User: The target is a leucine-rich repeat-containing protein from Paenibacillaceae: MLGQLVNLRTLELEEVSLSNLEFLRNCPNLQRVKLKDSSIQDASALAMLESLHSLELSGCPNLGKLEELGKSASLRKITASFAQFALLKDRFDRKIDFSTITGSMTDEEDEIWYAYLKS

The starting binder is a nanobody: QVQLVESGGGLAKPGGSLRLSCVATGTVSVILNAGWYRQAPGKDRELVAEITDDGRANYADSVKGRFTISRDDAKNAVYLQMSDLKSEDTAVYYCNIHALTLFGTRARTSSYWGQGTRVTVSS

Backbone model:
Amino acid sequence: MLGQLVNLRTLELEEVSLSNLEFLRNCPNLQRVKLKDSSIQDASALAMLESLHSLELSGCPNLGKLEELGKSASLRKITASFAQFALLKDRFDRKIDFSTITGSMTDEEDEIWYAYLKS
Amino acid sequence: QVQLVESGGGLAKPGGSLRLSCVATGTVSVILNAGWYRQAPGKDRELVAEITDDGRANYADSVKGRFTISRDDAKNAVYLQMSDLKSEDTAVYYCNIHALTLFGTRARTSSYWGQGTRVTVSS
């Protein structure tokens, strides 16, 4: 356990391969998480963070249990690929800011995304 | 600043054993994941073994059953136990560590590479 993490507000993970994110239990004040070029078998601990409002995902196609984010009461903004957006868009009891999509989208995907933004 | 110190390389005979060590020094707060890579003359660098934060290991097919990766978080160290060495294991071996570094209320990972340690297997 790392008591020095208790004051974290921003966490940036890049090029890591992890089994889970359970060490985040030590981060009650964490507000922003960025994951880049990383693989995580079980990312569900992100949903348990009471202060997390912003999540940015880039280059992370292998994030397991990401659908559990719908249990988060604090998340308000997610930057992700279209595939991750599609997985998540209907899992929250509120509208999430998905205004930025990483990577490319087909015309059909773009249409689905724009429909969400306007709703 | 994080520095990796690799040791344990050298000359071995076929069927022999070597133990590589990689110790991270400096401002490391947490080692998240780590691995050993190798590069033989004229070849691309390849993954040999990697280990997650909870100790789960993954190995290249060519070394499964012969090599074991391990970590000692108290020492900020990663090890590669190489057994039943073969001539095709001859290479420069590189340690790679992803570690979490704290800056006030922010934390980020950084990737670090060792300088390389040579392993030569010859009869």

Where do they meet?

Advisor: Mostly along the target's N-terminal stretch. Binder T105, A107 and T109 in CDR3 pair backbone to backbone with target R9, T10 and E12, along a strand edge. Binder L102 rests against target Q4, L5 and L8, in and beside a helix. CDR1 touches target L2, V16 and S17, while CDR2 reaches L18, S19 and Q41. Numbering runs sequentially along each chain, without an antibody scheme. All structures and outcomes here come from comparing computed models, not from measurements.

User: What does the first step, R106→S + A107→I in CDR3, do?

Advisor: It is predicted to weaken binding. In the parent sequence, the best design so far, binder R106 lies against target T10, and binder A107 touches target L8 while hydrogen bonding to the T10 and E12 backbone. The variant has no reliable placement. Isoleucine may crowd the paired strands, but either mutation could be responsible.

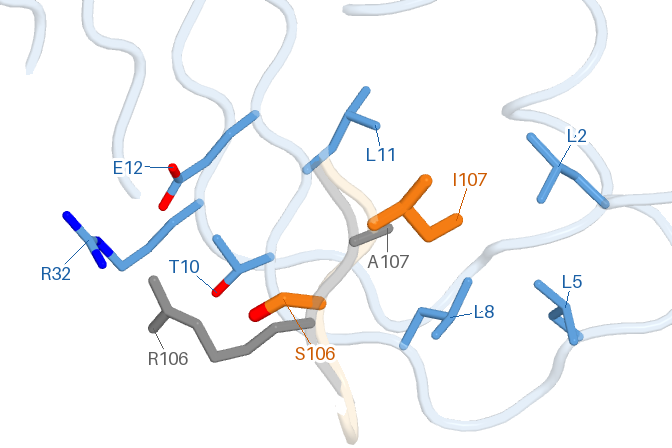
A107→I + R106→S near target L8, T10 and E12, with old side chains gray, new ones orange and target residues blue. Each close-up shows one of several predicted models, with close polar atoms joined by dashes; some don't hold up in repeat predictions, and the text doesn't count them.

User: And L100→V + T105→M + A107→S?

Advisor: This scores below the parent sequence. Binder L100 only grazes target L5, L11 and L13, whereas T105 and A107 belong to the backbone pairing. Serine would put a hydroxyl beside nonpolar target L8, but the modelled complex is too uncertain to show a cause.

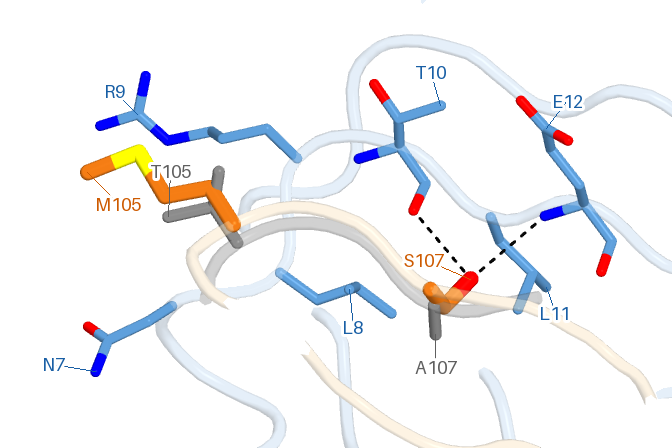
A107→S + T105→M beside target L8, R9 and T10.

User: What about V30→A in CDR1, together with L102→P + T109→K?

Advisor: The calculation disfavors it. Binder A30 loses target L2, and P102 keeps Q4 but gives up L5 and L8. Binder K109 still touches target V16, without threonine's L13 contact or its hydrogen bonds to E12 and E14. Gains elsewhere, at target S19 and L11, apparently do not compensate.

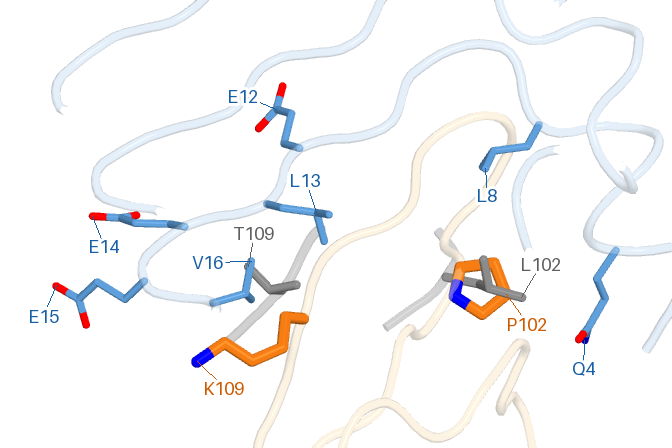
T109→K + L102→P with target Q4, L8, E12 and V16.

User: How does S29→T + A107→W fare?

Advisor: It scores far below the parent sequence and cannot be placed with confidence. Binder S29 in CDR1 merely brushes target Q4, so a bulky indole within the paired strand is the likelier cause, though this step does not isolate it.

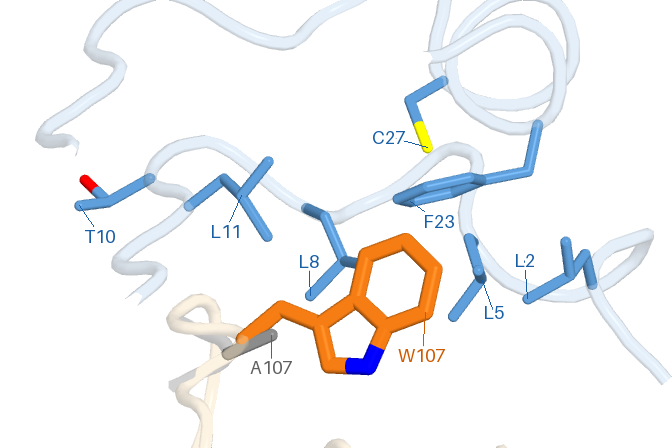
A107→W among target L5, L8, T10 and L11.

User: What happens with L102→F alone?

Advisor: It is predicted to strengthen binding and joins the parent sequence. Phenylalanine meets the same target residues as leucine, Q4, L5 and L8, and its broad ring probably covers this largely nonpolar patch more fully. Binder V30 also shifts from target L2 to M1.

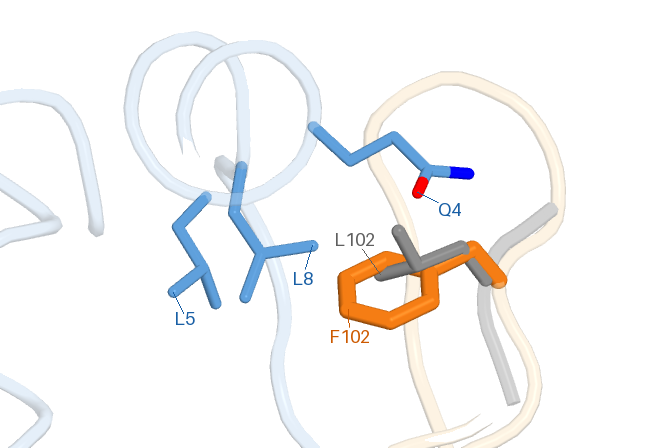
L102→F against target Q4, L5 and L8.

User: Next, D54→T + F102→S?

Advisor: The pair is disfavored by the calculation. In CDR2, binder T54 lacks aspartate's hydrogen bond to target S19, while binder S102 hardly reaches Q4 and L8 and leaves L5. Either the polar or the hydrophobic loss could matter.

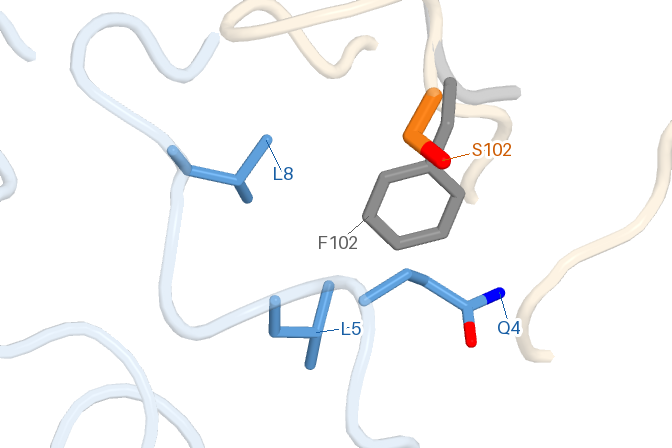
F102→S facing target Q4, L5 and L8.

User: And D53→Y in CDR2?

Advisor: It scores about level with the parent sequence and is not kept. Aspartate touches target L18 and hydrogen bonds to the S19 backbone. Tyrosine instead leans on target F23 and bonds to the E22 and F23 backbone. Binder N33 gains target L18, but binder D54 loses its S19 bond, suggesting an even trade.

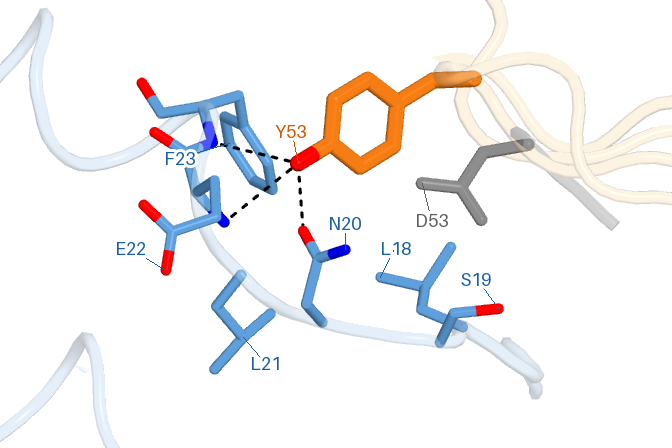
D53→Y near target L18, S19, E22 and F23.

User: What does A107→Q do?

Advisor: It is predicted to weaken binding sharply, and no dependable pose emerges. As a lone mutation, it shows that binder position 107 is itself sensitive. Alanine's methyl sits against target L8, where a long polar side chain probably cannot fit with the backbones paired.

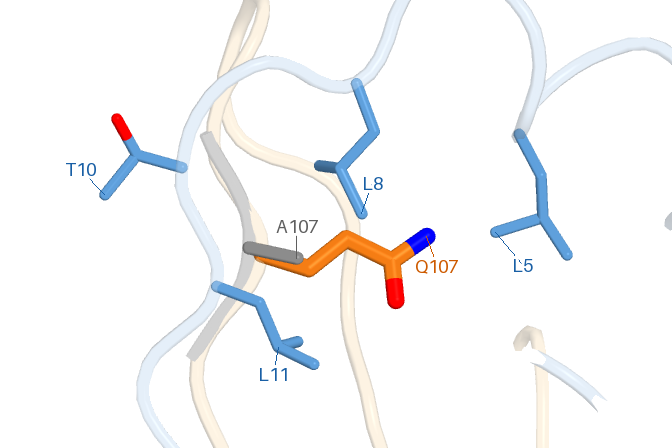
A107→Q beside target L5, L8, T10 and L11.

User: And A107→F?

Advisor: This also scores far below the parent sequence, with its placement unresolved. A hydrophobic ring should suit target L8 chemically, so size is the likely obstacle.

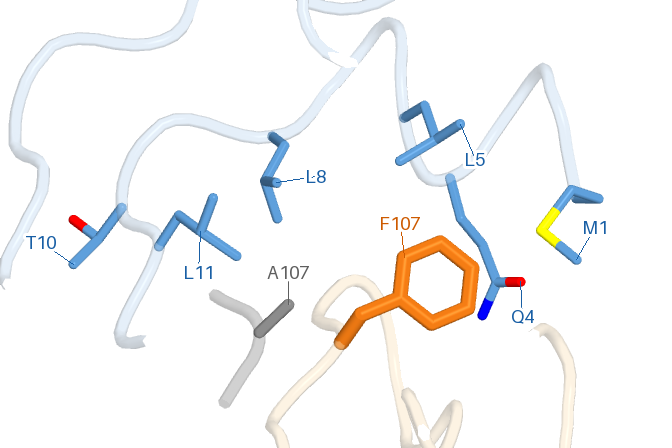
A107→F laid onto the earlier design's pose, near target L5, L8 and L11.

User: What about N33→R + R56→K + A107→V, one mutation in each CDR?

Advisor: The calculation strongly disfavors it. In the parent sequence, binder N33 touches target V16, and binder R56 hydrogen bonds to target Q41. The variant's contacts cannot be trusted. Branched valine may crowd target L8, but the other mutations could contribute.

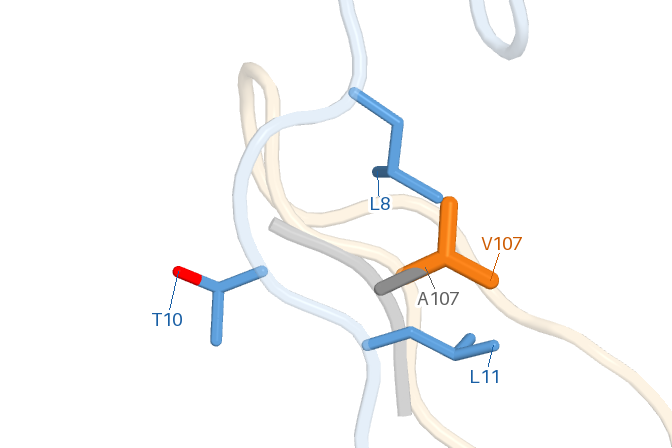
A107→V laid onto the earlier design's pose, with target L8, T10 and L11.

User: How does L32→Y + D54→N compare?

Advisor: It scores below the parent sequence. Binder Y32 in CDR1 touches target V16 and L18 just as leucine does, while N54 meets S19 without the hydrogen bond. Binder S29 and D53 gain contacts, but V30 leaves target M1, and binder R56 and H98 lose their bonds to Q41 and E15. The thinner polar network may explain the drop.

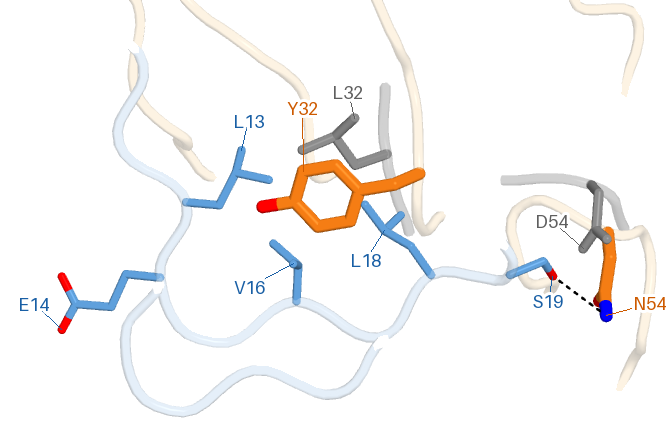
L32→Y + D54→N by target V16, L18 and S19.

User: And F102→M?

Advisor: Binding is predicted to weaken. Methionine holds target L5 and L8 but loses Q4, although binder L100 now reaches target L11. A flexible chain seems to cover this patch less well than a flat ring.

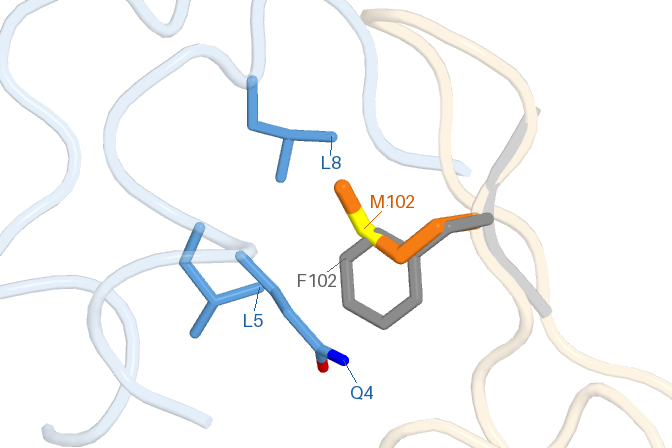
F102→M with target Q4, L5 and L8.

User: What comes of V28→D + V30→M + D53→Y?

Advisor: This step is favored by the calculation, and all three mutations enter the parent sequence. In CDR1, binder D28 hydrogen bonds to target Q4, where valine has no lasting contact, and the longer M30 adds target F23 to M1. Binder Y53 keeps target L18, adds F23, and trades the S19 backbone bond for bonds to N20 and the E22 and F23 backbone. Binder D54 and R56 lose their hydrogen bonds. Since D53→Y alone is neutral, the gain appears to need at least one CDR1 mutation, perhaps because M30 and Y53 enclose target F23 together.

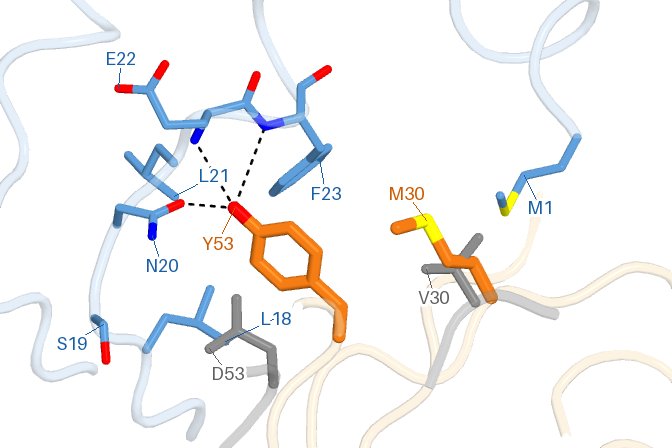
D53→Y + V30→M around target M1, L18, N20 and F23.

User: Next, F102→Y + A107→Y?

Advisor: It falls far below the parent sequence in the calculation, with no credible bound arrangement. Binder Y102 would bring a hydroxyl toward target L5 and L8, but bulk at 107 could be enough, given the result for A107→F.

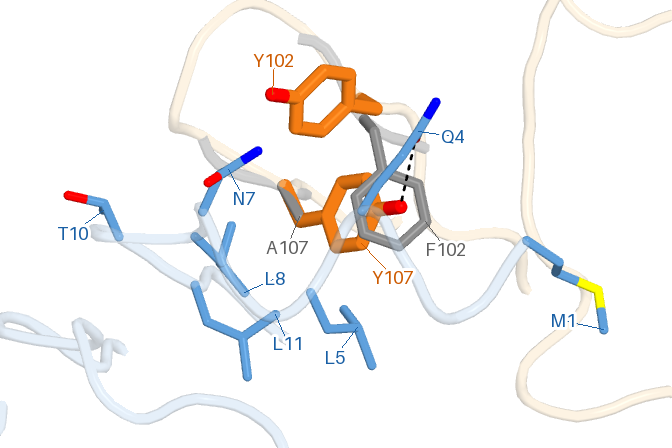
A107→Y + F102→Y near target Q4, L5, L8 and T10.

User: And F102→L + T105→Q?

Advisor: Predicted binding is essentially unchanged, so the parent sequence stays. Binder L102 touches target M1, Q4 and L5 but loses L8. Binder Q105 preserves the backbone pairing and adds a hydrogen bond to target R9, which may offset losing the ring.

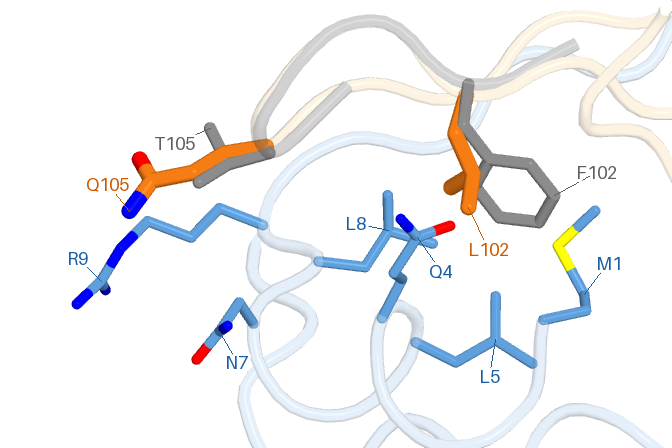
T105→Q + F102→L beside target Q4, L5, L8 and R9.

User: What does R106→Q + A107→V give?

Advisor: It is strongly disfavored by the calculation. Binder V107 keeps the backbone bonds and touches target L11 as well as L8, and Q106 settles against T10, which arginine only skims in this parent sequence. These local contacts do not explain the result. Elsewhere, amid some gains, binder M30, Y53 and L100 lose target F23, L18 and L11 respectively, hinting at a shifted fit.

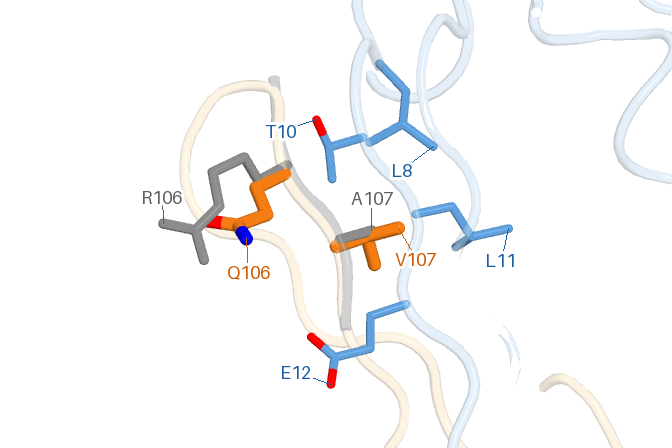
A107→V + R106→Q with target L8, T10, L11 and E12.

User: How about S29→L + T109→S?

Advisor: It scores above the parent sequence, and both mutations are carried forward. Binder L29 just brushes target M1, where serine has no stable contact. Binder S109 keeps the E12 and E14 backbone bonds and the L13 contact but releases V16, while binder M30 gains target L5. Removing threonine's methyl might let the interface settle, though neither mutation can be credited alone.

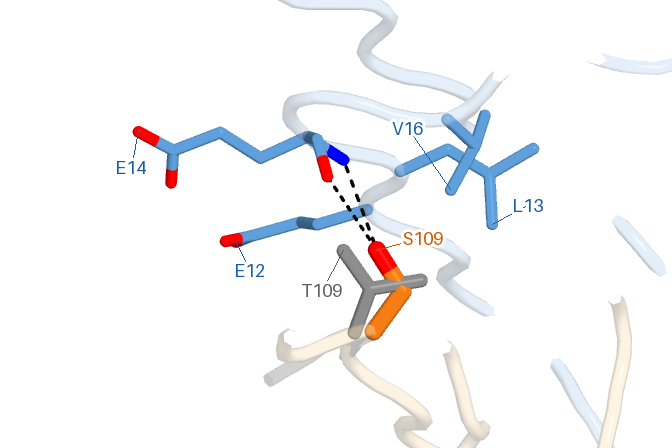
T109→S alongside target E12, L13, E14 and V16.

User: And L32→I + F102→G + R108→K?

Advisor: This is predicted to weaken binding greatly. Binder I32 keeps target F23 and adds L18, and K108 lies against E12 as arginine does. Glycine, however, gives up all of phenylalanine's contacts with target M1, Q4, L5 and L8, plausibly the main cost. Binder M30 also leaves target F23, and Y53 and D54 lose hydrogen bonds to F23 and N20.

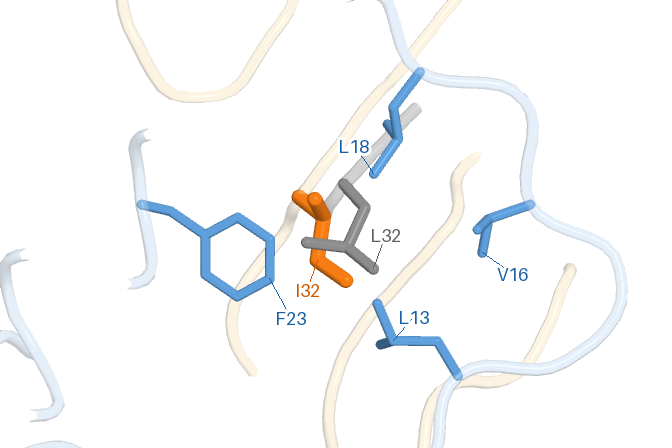
L32→I among target L13, V16, L18 and F23.

User: Which design is best overall?

Advisor: The one carrying V28→D + S29→L + V30→M + D53→Y + L102→F + T109→S, which scores far above the start and has a confidently predicted interface: QVQLVESGGGLAKPGGSLRLSCVATGTDLMILNAGWYRQAPGKDRELVAEITYDGRANYADSVKGRFTISRDDAKNAVYLQMSDLKSEDTAVYYCNIHALTFFGTRARSSSYWGQGTRVTVSS

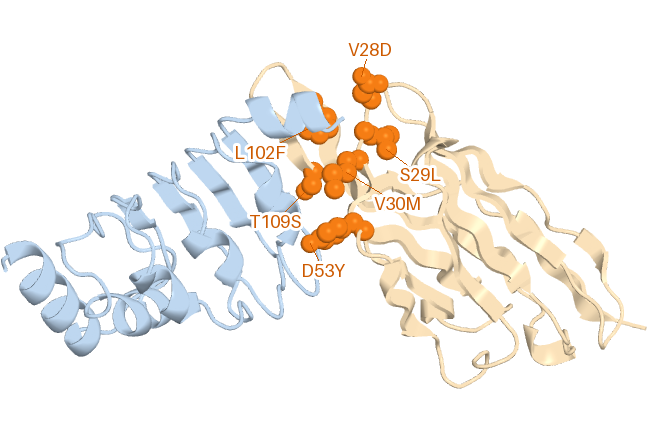
The whole final complex, with the target pale blue, the binder pale orange and side chains that differ from the start as orange spheres.

User: What does this target want from a binder?

Advisor: The predictions favor a CDR3 that pairs with the backbone of target R9, T10 and E12 through binder positions 105, 107 and 109. Alanine is preferred at 107, as every variant replacing it scores lower. A small hydroxyl residue suits 109, while 105 keeps its pairing as threonine or glutamine.

They also favor hydrophobic cover beside that strand: binder F102 over target M1, Q4, L5 and L8, and binder M30 with Y53 around target F23, a pair favored as part of a combined step. Binder Y53, D54 and R56 supply hydrogen bonds along target S19 to F23.

The calculation argues against larger or polar side chains at 107 and methionine at 102. It also disfavors combinations that put glycine, serine or proline at 102, put lysine at 109, or replace the aspartate at 54.